Engineer: What surface does this minibinder cover on its target, a bacterial 3-oxoadipate CoA-transferase?

Analyst: Mostly loops, with some strand and helix alongside. They offer hydrophobic side chains, exposed backbone and positive charges. All the structures and binding effects we discuss are computational predictions, not measurements.

Engineer: The target sequence is MIDKQTSDLLEVVSRVNEGDTVAIGGFGGAGSPNMLIDALIKNKNAKNLVIVTNNAGQKEEGIAALLKAGKVRKIICSFPRMKDSWVFEDLYRKGEIELELVPQGNMAERLRASGAGIGAFFTPTGYGTALAEGKETREIDGVNYVLEYPIRVDVALIKAAVADRYGNLTYKKTARNFGPVMAMAAKTTIAEVSEVVEAGQLDPECVVTPGIYVNVFIKV

The starting binder is MTELEKAQEELAEAYEEYKGGASEEEFEEAYEKFPDAADANPEEVPVEYRLMSMEEVAEEILKELNQ

Predicted structure:
């Protein structure tokens, strides 16, 4: 019987190794997998991480707490600055964290490319701007493109609304949530979920992340 | 009016109200729409805005709207 639910928080975060690229899903504080992040901070082997996320967090919570704990070498995100993003701001000003700026659409496509096994792709997004500096460009059928590469993800930490024992997931705020594409991109996907239902109780048309992309989940 | 221009006007208005004593939540809500709009039009938004605080971005947008 397939059952991807666990209560062993320490075991699941032990799957993150030094130097891993860790995608952290969610939007804003409420949509972040904060239980998984807090547990990850306590994992002594989790250091020198590359974090892929929408923003660099607020105050000293969630992703900001992870940064403050000294666990992160590099962050890949679209807008690192938010209200009260002083942890990121301090580390960046001191040169203690590396930053790669990636527009949200490009991040989604680069993650999708990783999940699909695509080695590289051309996109018109960012052509002629500072975001394209140092990148290969090519004109195709009269349109200028920028060459982009997949974002390789070792572990995804995501938050979802409802799971069944197979790891099929639904989300409350899917329109701006990178969780689905991060789950597809990662070698290992760990989900934090609000509710668990019996097998067969999820409407197949509402499943956003099929369970094949989820290794394990924990109920909060 | 583009989605970016709409987001910029909403942000500037919410910021002025916030400076006048209105709740920070409305300002924050208006700001949260800006990254998506900016990413849809990356050539329209200076890269530097991605490194500014939401107050700093709102100030720059307000300056531009006021000429």

Each step changes the reference, our best design so far. What comes of phenylalanine 27 to leucine with glutamate 43 to glutamine?

Analyst: Predicted affinity decreases. The binder's Phe27, in helix 2, has no lasting target contact, while its loop residue Glu43 rests against the target's Thr129. The variant has no reliable pose, so the cause is unclear.

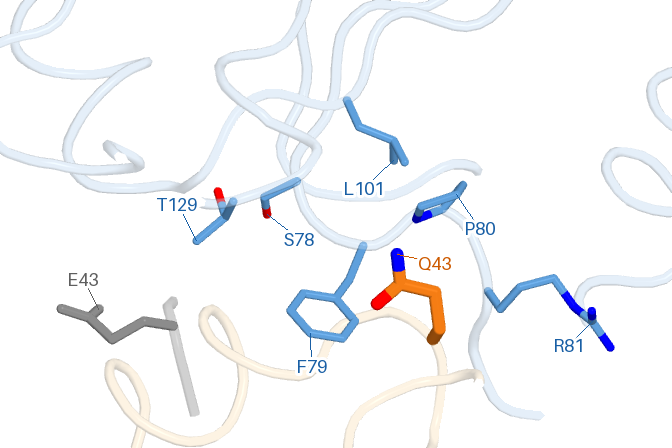
Glutamate 43 to glutamine, overlaid on the earlier pose near target Phe79, Arg81 and Thr129, with the old side chain gray, the new one orange and target residues blue. These views use one predicted model apiece and draw its polar contacts as dashes; the text follows the consensus of the predictions, so the two can differ.

Engineer: How about proline 35 to lysine and aspartate 36 to methionine, in helix 2?

Analyst: The pair is computed to be strongly favorable and becomes the reference. Lys35 keeps proline's contact with target Phe79 and adds a hydrogen bond to the target's Arg81 backbone. Met36 finds no steady partner, giving up aspartate's hydrogen bond to target Gln104 and salt bridge to Arg176, and binder Phe34 leaves Phe79. The lysine's bond may matter, and removing proline may help the helix, but this step cannot separate the changes.

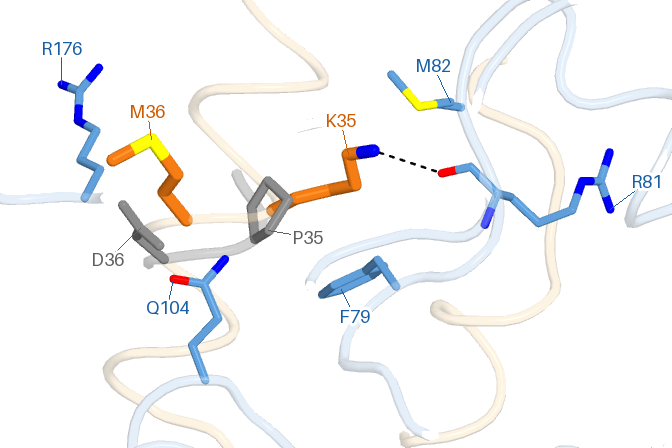
Proline 35 to lysine and aspartate 36 to methionine, with target Phe79, Arg81, Gln104 and Arg176.

Engineer: And glutamate 28 to tyrosine with lysine 35 to alanine?

Analyst: Predicted affinity decreases sharply. In helix 2, Tyr28 retains glutamate's contact with target Lys83 and adds Met82. Ala35 still meets target Phe79, but its methyl group cannot hydrogen bond to the Arg81 backbone, a possible cause.

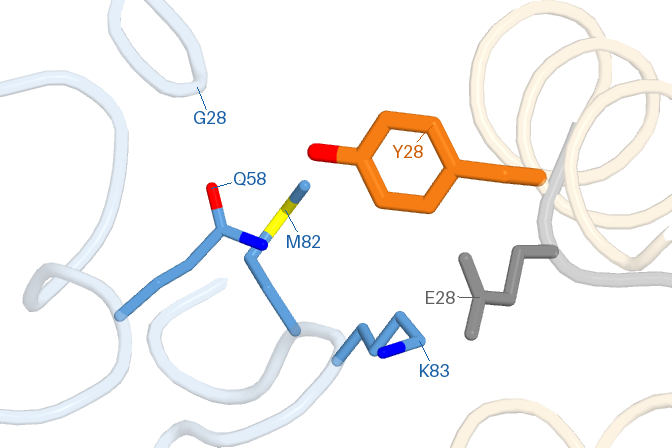
Glutamate 28 to tyrosine, with target Gln58, Met82 and Lys83.

Engineer: What about glutamate 43 to lysine and serine 53 to alanine?

Analyst: They are computed to be very unfavorable, and the pose is uncertain. In the reference, Glu43 hydrogen bonds to the target's Gly126 backbone and touches Thr129, while loop residue Ser53 only grazes target Arg81. Reversing the charge might disturb the Gly126 contact, though either change could be responsible.

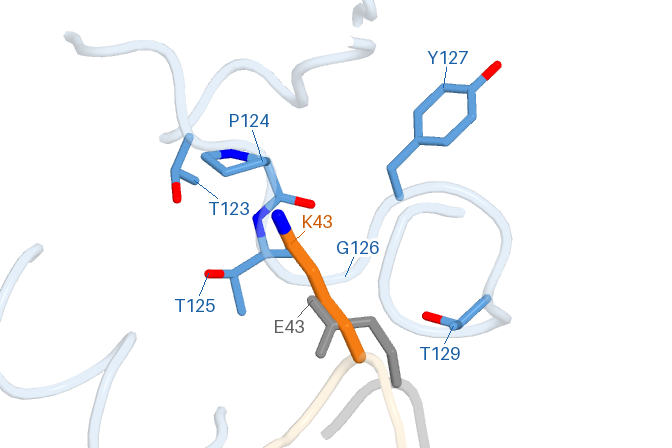
Glutamate 43 to lysine, overlaid on the earlier pose near target Pro124, Gly126 and Thr129.

Engineer: Take tyrosine 31 to tryptophan and methionine 36 to glutamate.

Analyst: Predicted affinity is essentially unchanged, so the reference stays. In helix 2, Trp31 settles against target Phe79, which tyrosine only brushes. Glu36, like methionine, has no steady partner. Binder Glu56 gains a salt bridge to target Arg81, but the additions bring no net benefit.

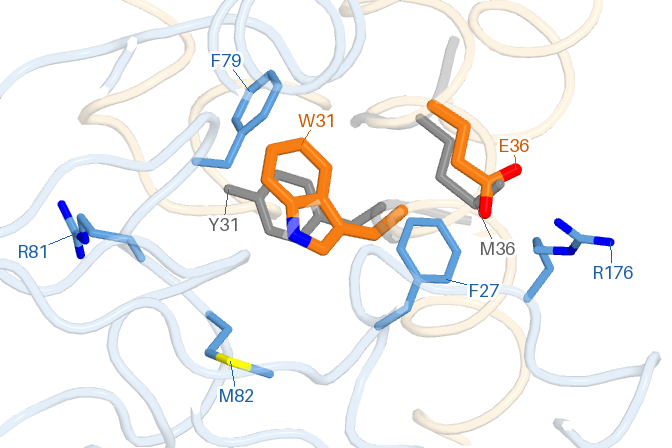
Tyrosine 31 to tryptophan and methionine 36 to glutamate, with target Phe79, Arg81 and Arg176.

Engineer: In helix 3, what do arginine 50 to isoleucine and leucine 51 to tyrosine do?

Analyst: Predicted affinity decreases greatly, with no dependable pose. The reference's Arg50 lies against target Phe79, Leu101 and Pro103 and hydrogen bonds to the Ser78 backbone. Its Leu51 touches target Tyr92 and bonds to Arg81 through its own backbone. Isoleucine lacks arginine's reach and polar tip, and tyrosine may crowd its neighbors.

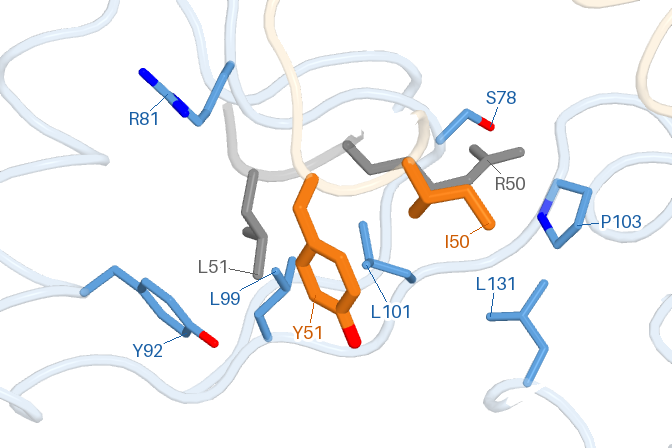
Arginine 50 to isoleucine and leucine 51 to tyrosine, with target Ser78, Tyr92, Leu101 and Pro103.

Engineer: What about lysine 35 to alanine alone?

Analyst: It is computed to be strongly unfavorable. Contact with target Phe79 survives, but the bond to the Arg81 backbone goes. New contacts of binder Glu32 with target Met82 and binder Leu51 with target Leu101 do not compensate. This isolates the lysine's value, which probably lies in its amine reaching that backbone.

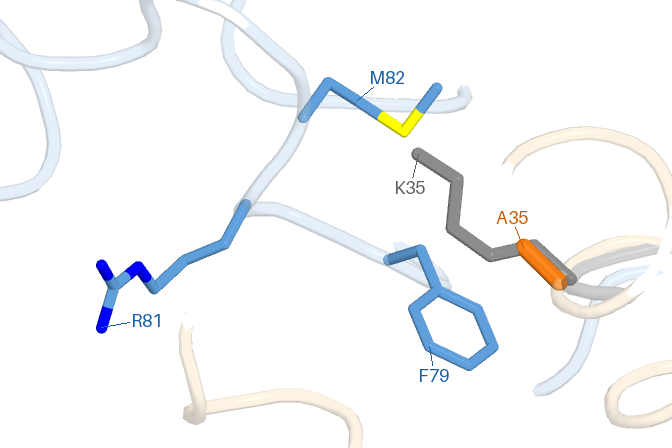
Lysine 35 to alanine, with target Phe79, Arg81 and Met82.

Engineer: And lysine 35 to phenylalanine?

Analyst: Predicted affinity decreases steeply. The ring meets target Phe79 but cannot make the Arg81 bond, so bulk seems no substitute. Binder Tyr31 gains contact with Phe79 and Glu28 bonds to target Gln58. However, binder Glu24 loses its salt bridge to target Lys83 and nears the like-charged Asp84, while binder Asp39 and Glu43 lose their bonds to target Ser78 and Gly126.

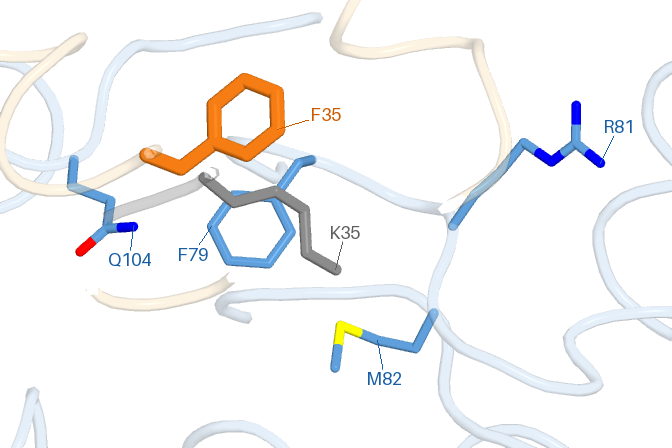
Lysine 35 to phenylalanine, with target Phe79, Arg81, Met82 and Gln104.

Engineer: How do glutamate 24 to histidine and arginine 50 to lysine fare?

Analyst: Together they are computed to be highly unfavorable. His24, in helix 2, touches target Lys83 without glutamate's salt bridge. Lys50 keeps arginine's contacts except target Pro103. The binder's loop also slips, with Pro42 leaving Pro103 and Glu43 leaving target Gly126. Either change could contribute.

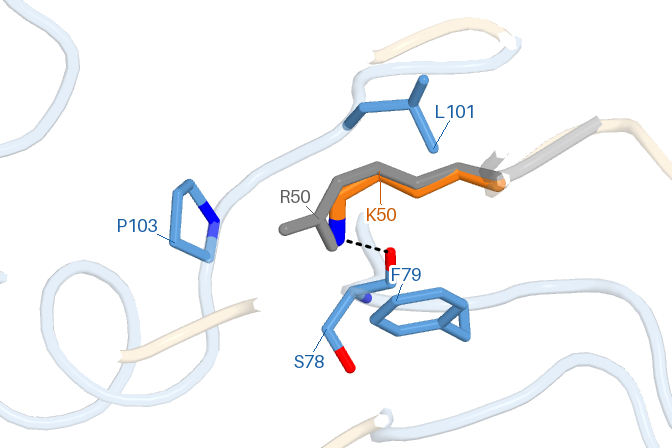
Arginine 50 to lysine, with target Ser78, Phe79, Leu101 and Pro103.

Engineer: Consider glutamate 28 to phenylalanine with methionine 36 to aspartate.

Analyst: Predicted affinity holds about level, and the reference stands. Phe28 trades target Lys83 for Met82, and Asp36 restores the salt bridge to target Arg176. Binder Tyr31 and Glu56 gain polar contacts with target Arg81, but binder Glu24 loses its salt bridge. Gains and losses may cancel, and methionine appears dispensable at 36.

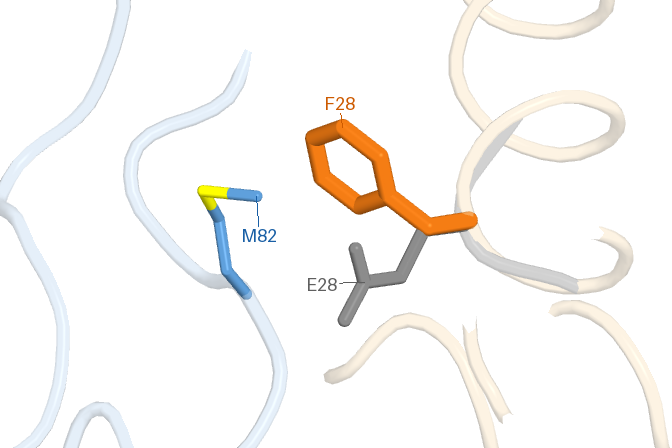
Glutamate 28 to phenylalanine near target Met82, with the old binder overlaid on the new pose.

Engineer: What happens with aspartate 39 to glutamate and arginine 50 to aspartate?

Analyst: A large decrease in predicted affinity, with no trustworthy pose. The reference's Asp39, in helix 2, hydrogen bonds to target Ser78 and Gln104 and lies against Phe79 and Pro103. Glutamate may be too long there, while a short acid at 50 probably cannot cover arginine's hydrophobic patch.

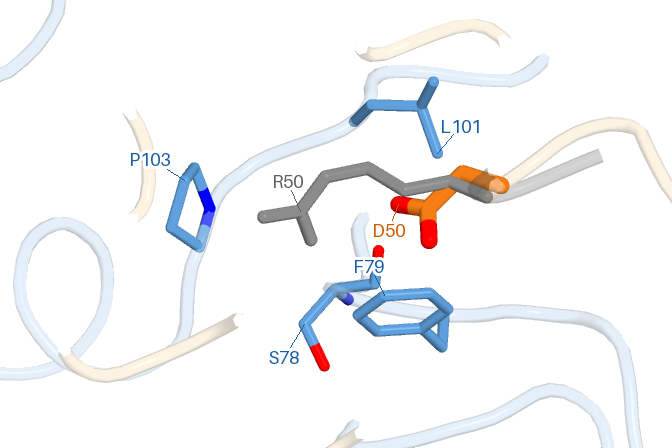
Arginine 50 to aspartate, overlaid on the earlier pose near target Ser78, Phe79, Leu101 and Pro103.

Engineer: And proline 42 to leucine, in the loop?

Analyst: That is computed to be unfavorable. Leucine keeps proline's contact with target Pro103 but exchanges Thr125 for Leu131, and neighboring Glu43 loses its hold on target Gly126. Proline's rigid ring may keep the loop positioned for that bond.

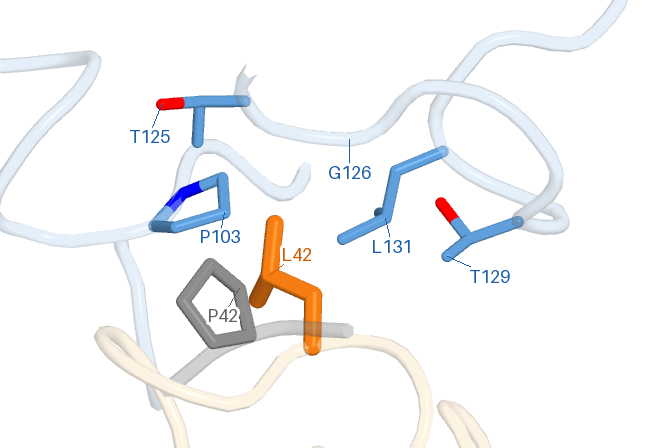
Proline 42 to leucine, with target Pro103, Thr125, Gly126 and Leu131.

Engineer: What about aspartate 39 to glycine with glutamate 43 to glutamine?

Analyst: Predicted affinity decreases substantially. Gly39 loses aspartate's hydrogen bonds and packing, merely skimming target Gln104 and Gly105. Gln43 bonds to the backbone of target Pro124 instead of Gly126, and binder Val47 leaves target Ala130. Losing the aspartate looks costly, though its share is not isolated.

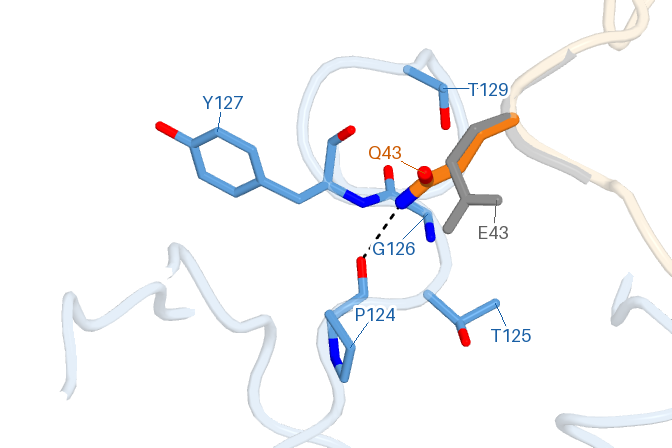
Glutamate 43 to glutamine, with target Pro124, Gly126 and Thr129.

Engineer: How about glutamate 24 to aspartate?

Analyst: Predicted affinity increases, making this the reference. Both acids touch target Lys83 and form a salt bridge with it, so the contacts do not explain the gain. A shorter side chain might give up less freedom on binding.

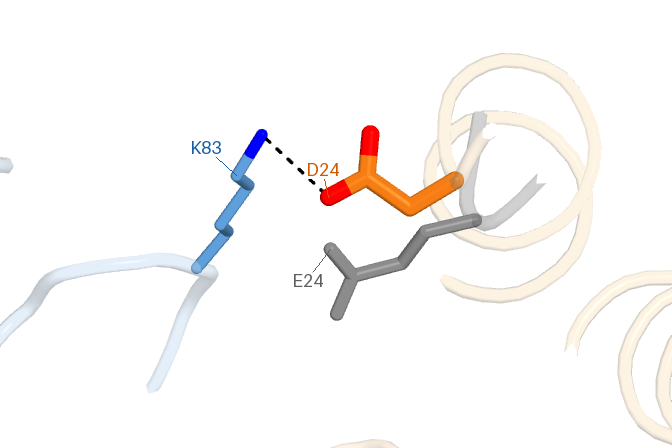
Glutamate 24 to aspartate, with target Lys83.

Engineer: And glutamate 43 to asparagine with leucine 51 to isoleucine?

Analyst: The combination is computed to be favorable and is carried forward. Asn43 gives up packing against target Thr125 and Thr129 but bonds to the backbone of Pro124 as well as Gly126. An amide can both donate and accept hydrogen bonds, which suits exposed backbone. Ile51 keeps leucine's contacts and adds the target's hydrophobic strand residues Leu99 and Leu101. Neither change can take sole credit.

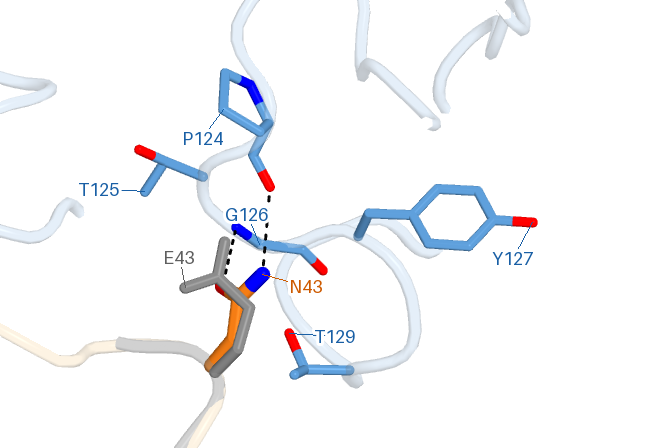
Glutamate 43 to asparagine, with target Pro124, Thr125, Gly126 and Thr129.

Engineer: What do lysine 35 to arginine and arginine 50 to proline give?

Analyst: Predicted affinity decreases by a wide margin. Arg35 touches target Phe79 but misses the Arg81 bond despite its charge. Pro50 retains target Phe79 and Leu101 and makes a backbone bond with Arg81, but loses Ser78 and Pro103. Binder Asp24, Ala38 and Asp39 also shed contacts, suggesting a wider disturbance.

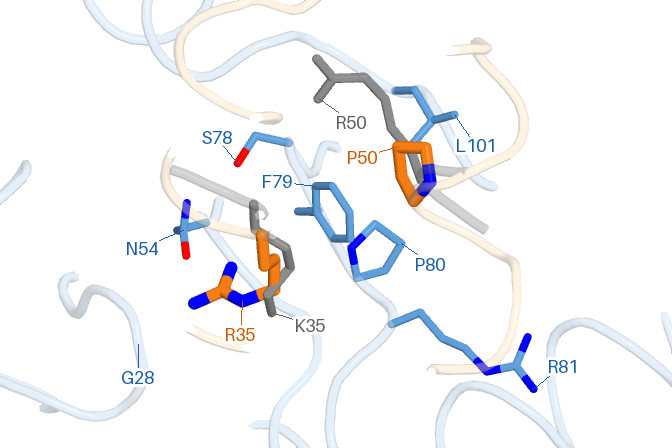
Lysine 35 to arginine and arginine 50 to proline, with target Ser78, Phe79, Arg81 and Leu101.

Engineer: And tyrosine 31 to arginine with arginine 50 to valine?

Analyst: They are computed to be strongly unfavorable, and the pose is doubtful. The reference's Tyr31 only brushes target Phe79, Arg81 and Met82, whereas Arg50 is closely engaged. Short, nonpolar valine is thus the likelier cause, though arginine at 31 might also repel the target's Arg81.

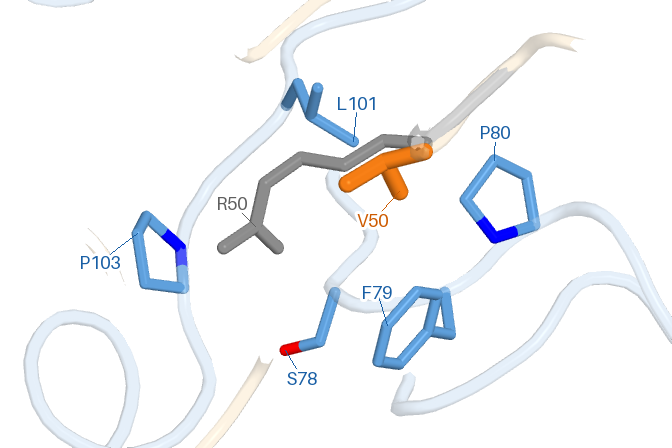
Arginine 50 to valine, with target Ser78, Phe79, Leu101 and Pro103.

Engineer: Which design is best overall?

Analyst: The one carrying Asp24, Lys35, Met36, Asn43 and Ile51. Its modelled interface is confident, and its predicted affinity is far above the start's. Its sequence is MTELEKAQEELAEAYEEYKGGASDEEFEEAYEKFKMAADANPNEVPVEYRIMSMEEVAEEILKELNQ

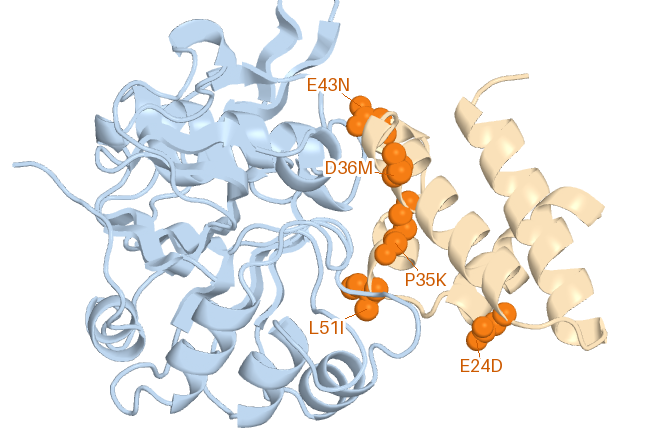
The final complex, with the target pale blue, the binder pale orange and the changed side chains as orange spheres.

Engineer: So what does this target want from a binder?

Analyst: The predictions favor side chains that lie against hydrophobic residues while hydrogen bonding to nearby loops. Lysine at binder position 35 does this at the target's Phe79 and Arg81. Aspartate at 39 and arginine at 50 do it around target Ser78, Phe79 and Pro103, though neither is changed alone.

They also favor aspartate at 24 facing target Lys83, proline at 42, and asparagine at 43 along the target's Pro124 to Gly126 loop, paired with isoleucine at 51 against target Tyr92, Leu99 and Leu101. Binder Val47 covers target Ala130 and Leu131, while positions 28, 31 and 36 seem more tolerant. The predictions argue against replacing binder Lys35, Asp39 or Arg50, even with a residue of the same charge, and against trading hydrogen bonds to the target's backbone for hydrophobic bulk.